# Nanobody design against ribosomal protein uL10

The target is large ribosomal subunit protein uL10, or possibly one domain of it, from the bacterial candidate phyla.

Target sequence: MAKTRQQKEQDLQELVDRLKDAKSVVLADYRGTTVKEIDSFRRALGNEAVTSKVYKISLIKKAFEANGIDASSLDYKTPVILSVSQDDEVAPARIAKNISKDVKTISILSGVLDGQFASREQVLALADLPSKDELRAKVVGTINAPVSGFVNVLAGNLRGLINVLQAASQK

Starting nanobody, numbered sequentially along the chain: QVQLVESGGGLVQPGGSLRLSCAASRSISDLFYVGWYRQAPGKERESVASHIRGGGINYADSVKGRFTISRDNAKNTVYLQMNSLKPEDTAVYYCTTLDLSTREESWGQGTQVTVSS

Folding the sequences together gives this model.
């Protein structure tokens, strides 16, 4: 059923509000995914307090622009499932990547990290990072091992690592 | 094609406990989705608890802290431990799986759980 103009404007404002303070966002293609597969994806996200909803790309572009997020790379032809966390930089990316290993019709397209656009490659790299707790456990388990600058960056500054990887991919 | 047979339902007083079992006809360790749905009279079927490969163990908000999903891979059996049962938990409980190699959902016949004083 086609939405009214008032409903479309309400949907836009809702999405603008969801993106305002989001720590992370993942955009994914879900074409060909069955209802049970999508419900499973949404439930896994919800268990980590990540909300997910399908939007048309034109609405996403407007909401990105309203929040100062670069929308120029959003050139997708179909509606997109958009997963948003207000609290966790990694959970949307981790869950989307893990489930897409089995549900091949879910494919990560891009993301947003602290209000900045992130490419598919950056989202995939973010998804592979250990949690801060996992990094701290590895350091404790290797007492007296040489500590590299890489391990210290991972343990204390996940955002800094992503920024370094993002800068390297652009050279 | 997974065949699923539930058991362990019955009548129980509020605050009581039941353990549901679901025997599967083949290995459940490699299935994408293994879990439990329920359907109360006149209501839509709803997810209760699940194990989703890549997505962990998940519970409906209404059962968190009271229900525990588990499994015994050697017996190809999925369990739902239901504690602190409430009248609102009265429903037919269904074991269900999703096999991504065939994209086929499998459902058991259901087992009745009735919570009544």
């Amino acid at each position: 059923m086609a939405k009214t103009r008032q409903q479309k404007e309400q949907d836009l404002q809702e999405l603008v509000d969801r993106l305002k303070d989001a720590k992370s966002v993942v955009l994914a293609d879900y074409r060909g995914t069955t209802v049970k597969e999508i419900d499973s994806f949404r439930r896994a996200l919800g268990n980590e307090a990540v909300t997910s909803k399908v939007y048309k790309i034109s609405l996403i572009k407007k909401a990105f622009e309203a929040n100062g997020i670069d929308a120029s790379s959003l050139d997708y032809k179909t509606p997109v499932i958009l997963s948003v966390s207000q609290d966790d930089e990694v959970a949307p990316a981790r869950i989307a990547k893990n489930i897409s290993k089995d549900v091949k019709t879910i494919s990560i397209l891009s993301g947003v990290l602290d209000g900045q656009f992130a490419s598919r490659e950056q989202v995939l790299a973010l998804a592979d990072l250990p949690s801060k707790d996992e990094l701290r456990a590895k350091v404790v388990g290797t007492i007296n091992a040489p500590v590299s600058g890489f391990v210290n960056v991972l343990a204390g500054n996940l955002r800094g690592l992503i920024n370094v990887l993002q800068a390297a991919s652009q050279k | 094609q997974v065949q699923l047979v539930e058991s362990g339902g019955g009548l129980v007083q509020p605050g009581g406990s039941l353990r549901l079992s679901c025997a599967a006809s083949r290995s459940i360790s490699d299935l994408f989705y293994v879990g439990w749905y329920r359907q109360a009279p006149g209501k839509e079927r709803e997810s209760v608890a699940s194990h989703i490969r890549g997505g962990g163990i998940n519970y409906a908000d209404s059962v968190k802290g009271r229900f525990t999903i588990s499994r015994d891979n050697a017996k190809n059996t999925v369990y739902l431990q239901m504690n602190s049962l409430k009248p609102e938990d009265t429903a037919v409980y269904y074991c269900t799986t999703l096999d991504l190699s065939t994209r086929e959902e499998s459902w058991g016949q259901g087992t009745q759980v009735t919570v009544s004083s």

Nothing here is measured: every structure and outcome is a computed prediction.

## CDR2 and CDR3 together

Round 1 introduces G54S in the binder's CDR2, with L100V and R103S in CDR3. Owing to these mutations, the complex is predicted to weaken. They add a side chain to a glycine, shorten a hydrophobic residue and remove a positive charge. Neither the starting design nor the variant settles reliably on the target, so contacts cannot explain the difference. The starting design remains the incumbent.

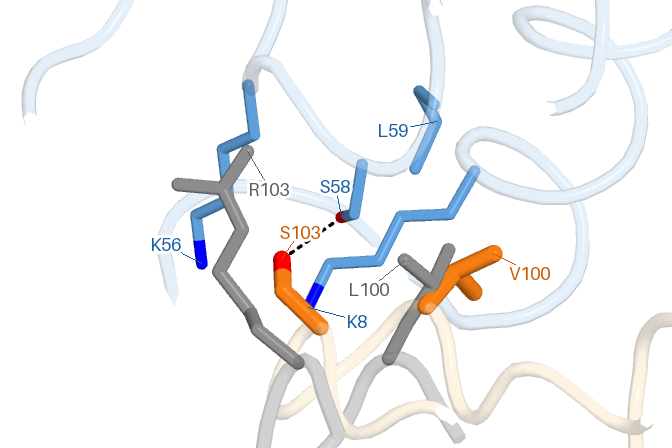
L100V and R103S near target K8, K56, S58 and L59, with the old binder laid onto the new pose, old side chains gray, new ones orange and target residues blue. Only one of the repeated predictions is pictured each time, with dashes for its possible hydrogen bonds; the discussion ignores those that don't recur across predictions.

Round 2 combines R53Y and N58L in CDR2 with L98W in CDR3, and the prediction classes the mutant as affinity-reducing. The loops become more hydrophobic, but their placement stays uncertain, and all three mutations are dropped.

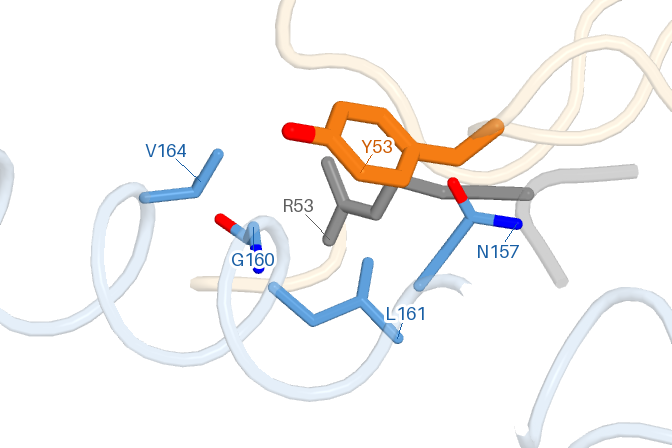
R53Y near target N157, L161 and V164, with the old binder laid onto the new pose.

Round 3 tries G55F in CDR2 with L100W and E105Q in CDR3. The prediction flags a possible affinity loss. Adding two aromatic rings and removing a negative charge yields no dependable binding mode, and no single mutation can be blamed. None is kept.

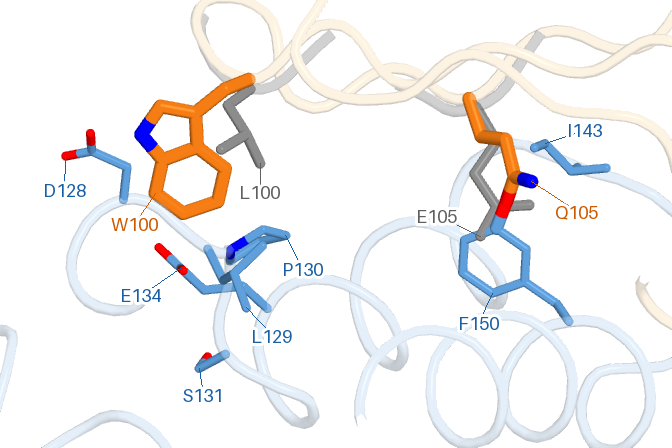
L100W and E105Q near target D128, E134, I143 and F150, with the old binder laid onto the new pose.

## Individual CDR2 positions

Round 4 tests I57R. Judged against the incumbent, it confers diminished predicted binding. A branched hydrophobic side chain becomes long and charged, with no trustworthy contacts before or after to account for the result. The isoleucine stays.

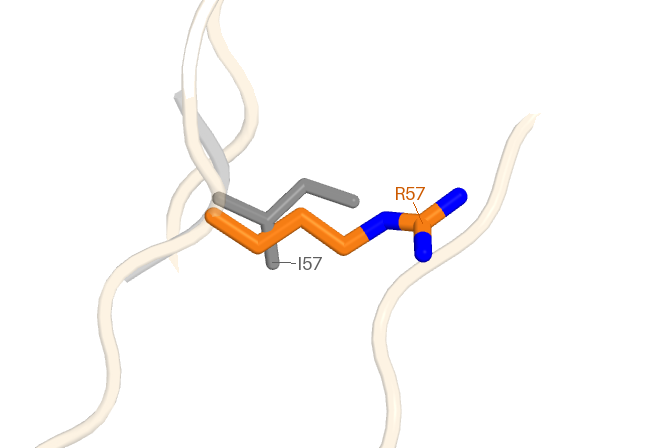
I57R, with the old binder laid onto the new pose and no target residue close enough to draw.

In round 5, the G54F variant is predicted to lose affinity and is set aside. Phenylalanine adds bulk and restricts the backbone more than glycine does, though the pose is too uncertain to show whether either matters.

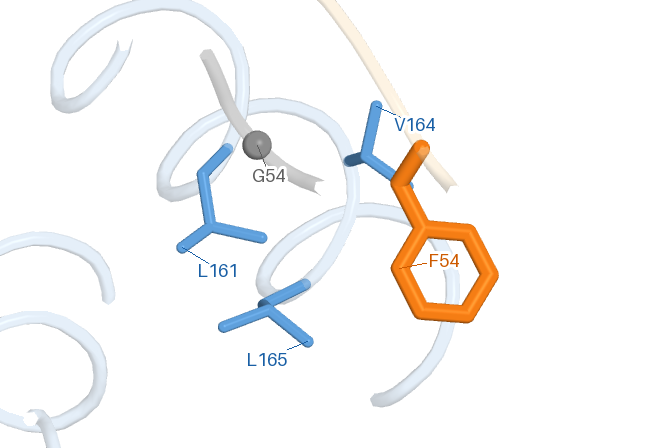
G54F near target L161, V164 and L165, with the old binder laid onto the new pose.

With N58R in place in round 6, modelled binding is weaker than for the incumbent. The added positive charge finds no partner that can be trusted, and the starting design stands.

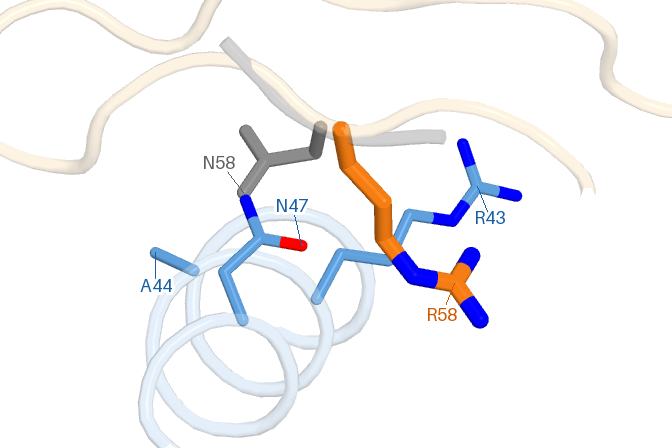
N58R with target R43, A44 and N47.

## Around binder positions 98 and 100

Round 7 makes L100V alone. Owing to this mutation, the complex is predicted to strengthen greatly, and the variant becomes the incumbent. The nanobody now has a well-defined position, with V100 resting against target D102. Binder R53 forms a salt bridge with that same aspartate, while binder R103 forms one with target E37 and hydrogen-bonds to the backbone of target G32. Binder L98 lies against target K36.

Valine is shorter than leucine and branches closer to the backbone, which may help CDR3 fit. Since round 1 also contains L100V, its accompanying G54S, R103S or both apparently cancel the benefit.

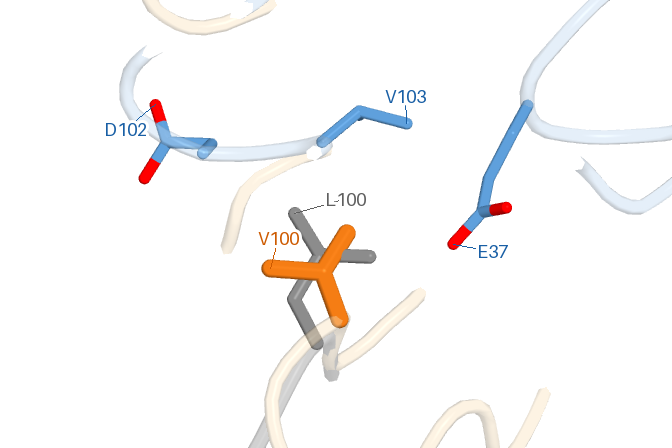
L100V with target E37, D102 and V103.

Round 8 combines R53N, L98Y and R103H, and the prediction classes the mutant as affinity-enhancing. N53 holds target D102 through a hydrogen bond in place of the salt bridge. Y98 keeps the leucine's contact with target K36, adds packing against target E37, and hydrogen-bonds to target T34 and E37. H103 leans on target T34, giving up the arginine's salt bridge and backbone hydrogen bond.

Elsewhere, binder T96 loses a hydrogen bond to target K36, and V100 loses its contact with target D102. The tyrosine's new interactions could outweigh these losses, but this round cannot apportion credit. All three mutations carry forward.

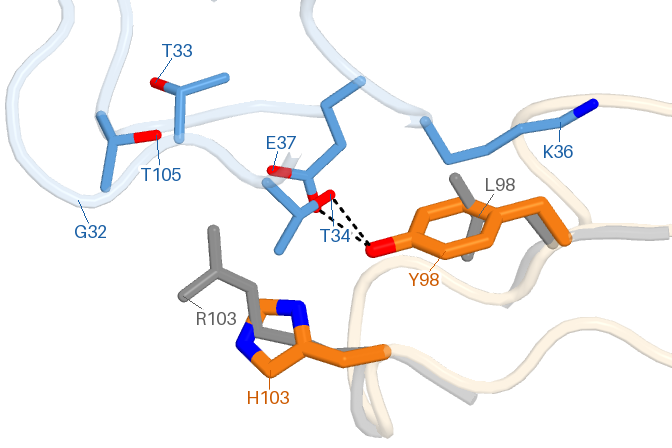
R103H and L98Y with target G32, T34, K36 and E37.

Round 9 makes the reversion Y98L. The prediction flags a possible large affinity loss. Leucine has neither the ring that lies against target K36 and E37 nor the hydroxyl for hydrogen bonding, and the pose becomes unreliable. This isolates Y98 as important in the incumbent, so it stays. Leucine does support a defined pose in round 7, perhaps because R53 and R103 supply salt bridges there.

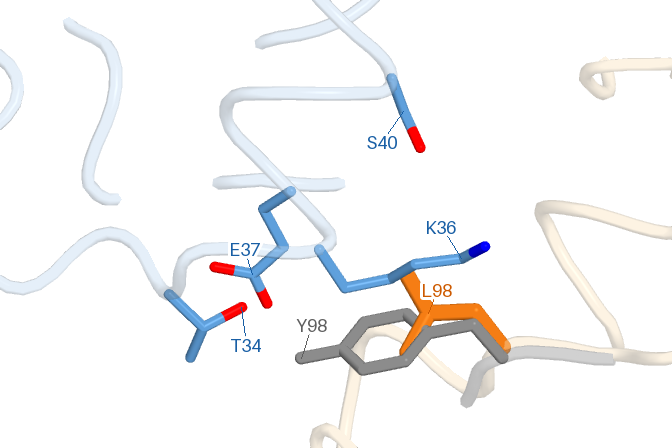
Y98L near target T34, K36, E37 and S40, with the variant laid onto the earlier pose.

## The loops facing target K36 and I99

Round 10 tests Y33E in CDR1. Judged against the incumbent, it confers greatly diminished predicted binding. Binder Y33 packs against target K36, whereas the glutamate variant has no clear placement. Although glutamate could pair with a lysine, this spot seems to prefer a broad ring against the lysine's hydrocarbon stem. Y33 is retained.

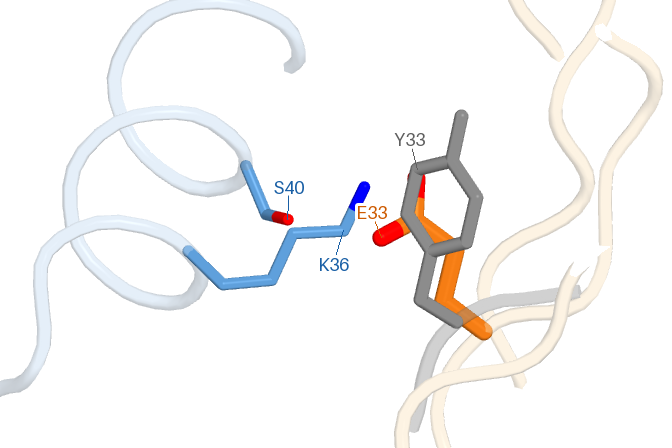
Y33E near target K36 and S40, with the variant laid onto the earlier pose.

In round 11, the E105A variant is predicted to lose much of its affinity and is discarded. Binder E105, in CDR3, also rests on target K36. Alanine removes both reach and negative charge, and the complex is no longer well defined. Either property could matter, although the modelled glutamate contact is packing, without a salt bridge.

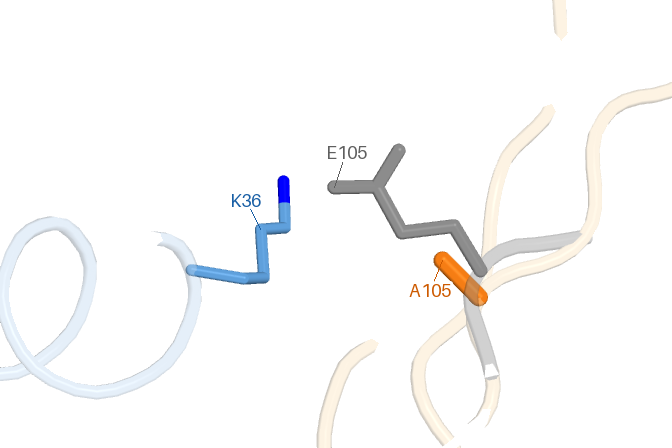
E105A near target K36, with the variant laid onto the earlier pose.

With G54Q in place in round 12, modelled binding is far weaker than for the incumbent. Binder G54 only grazes target I95, N98 and I99 on a helix, and with glutamine the docking becomes uncertain. There may be little room here, or CDR2 may need glycine's backbone freedom. Both readings are compatible with the losses involving phenylalanine and serine, and glycine stays.

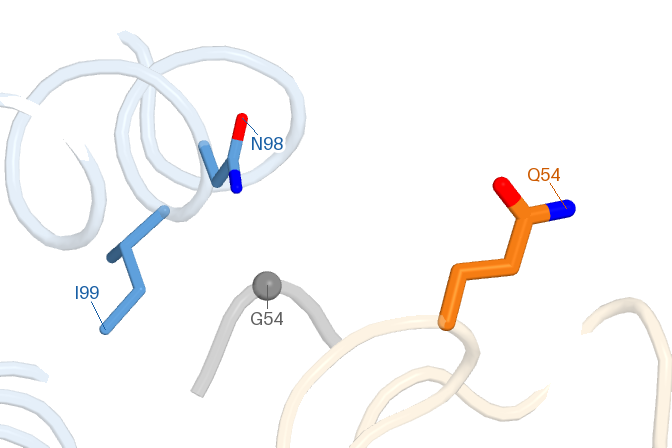
G54Q near target N98 and I99, with the variant laid onto the earlier pose.

Round 13 tries E105N. Owing to this mutation, the complex is predicted to weaken sharply, and the incumbent is unchanged. Where glutamate meets target K36, asparagine leaves no dependable arrangement. Like alanine, it is shorter and neutral, so polarity alone appears insufficient. Length and charge remain unseparated, because E105Q appears only in combination.

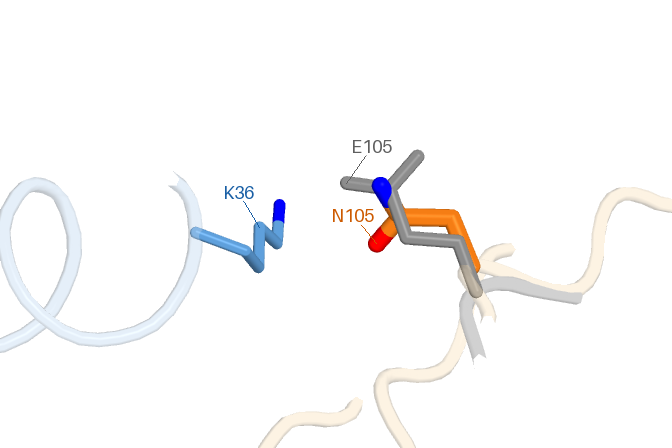
E105N near target K36, with the variant laid onto the earlier pose.

## CDR3 along target G32 to E37

Round 14 makes the reversion H103R, which the prediction classes as affinity-enhancing. Arginine keeps the histidine's packing on target T34 and regains the hydrogen bond to the backbone of target G32, though not the earlier salt bridge with target E37. Its longer reach to this loop plausibly explains the gain, and suggests that round 8 improves despite R103H. This variant becomes the incumbent.

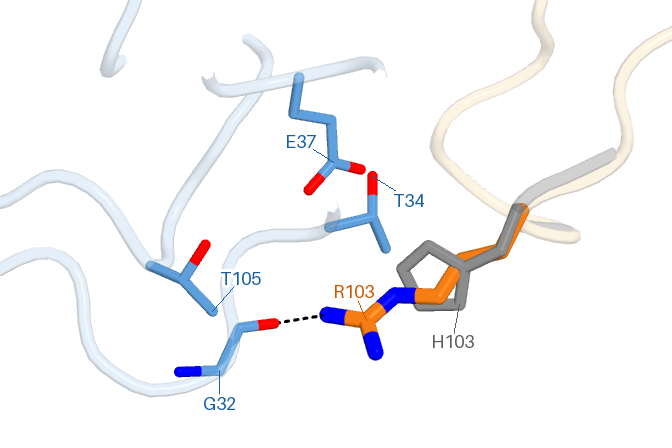
H103R with target G32, T34, E37 and T105.

Round 15 combines G55S, Y98W and V100I. The prediction flags a possible large affinity loss. In the incumbent, G55 brushes target A44 and I99, Y98 hydrogen-bonds to target T34 and E37, and V100 now sits against target V103. Every replacement is larger, tryptophan lacks the tyrosine hydroxyl, and the variant cannot be placed with confidence. Crowding or lost hydrogen bonds could be responsible, but no mutation is isolated, and none is kept.

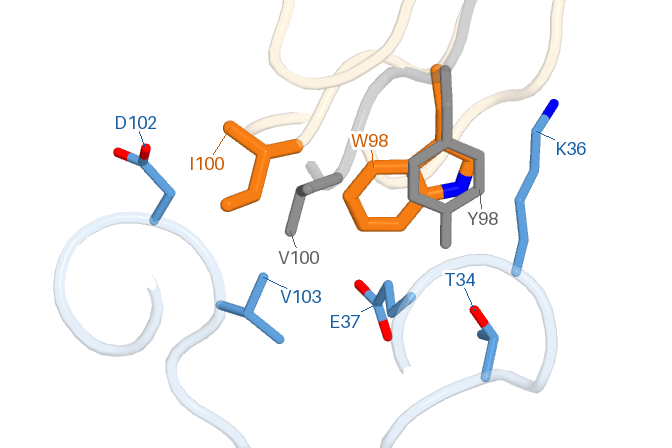
Y98W and V100I with target T34, K36, E37, D102 and V103.

Round 16 tests Y98E. Judged against the incumbent, it confers greatly diminished predicted binding and is dropped. The tyrosine's packing and hydrogen bonds give way to an unresolved pose. Glutamate removes the ring and would bring a negative charge near target E37. Together with the leucine result, this suggests that the position benefits from both an aromatic surface and a hydrogen-bond donor.

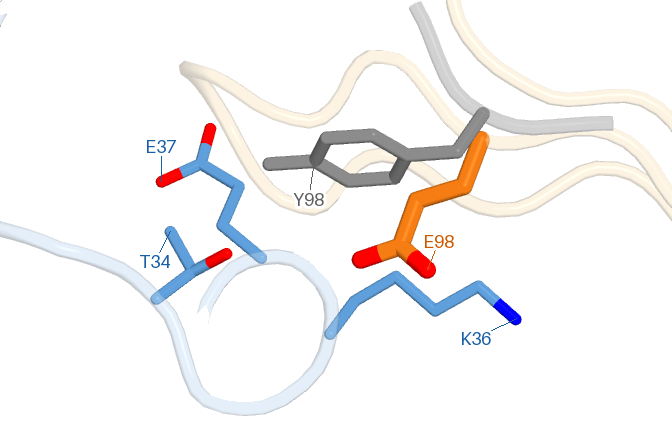
Y98E near target T34, K36 and E37, with the variant laid onto the earlier pose.

## The resulting complex

The best design comes from round 14 and carries R53N, L98Y and L100V. It has a confidently modelled interface and is predicted to bind far better than the starting nanobody.

Final sequence: QVQLVESGGGLVQPGGSLRLSCAASRSISDLFYVGWYRQAPGKERESVASHINGGGINYADSVKGRFTISRDNAKNTVYLQMNSLKPEDTAVYYCTTYDVSTREESWGQGTQVTVSS

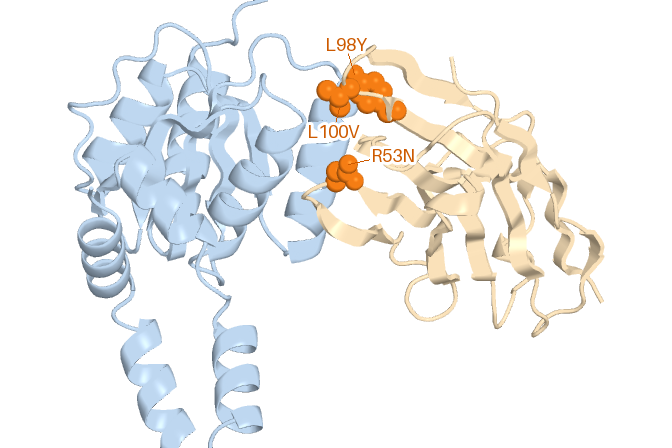
The whole final complex, with the target pale blue, the binder pale orange and side chains that differ from the start as orange spheres.

## What the target wants

The predictions favor a binder that surrounds target K36 with Y33, Y98 and E105. Tyrosine suits position 98, where it also hydrogen-bonds to target T34 and E37. Arginine is preferred over histidine at 103, reaching the backbone of target G32. Compact valine is preferred over leucine at 100, beside target V103.

Binder N53 hydrogen-bonds to target D102, though its advantage over arginine is untested in isolation. Binder F32 covers target S40, I99, D102 and V103, and I52 meets target S40 and R43; neither is varied. Binder N58 packs against target R43 and N47, and the backbone of I57 hydrogen-bonds to that same N47.

The predictions argue against replacing glycine at binder position 54, putting glutamate at 33 or 98, returning to leucine at 98, or using a short neutral residue at 105. Added bulk at 55, 98 and 100 also fares poorly, although that evidence comes only from combined mutations.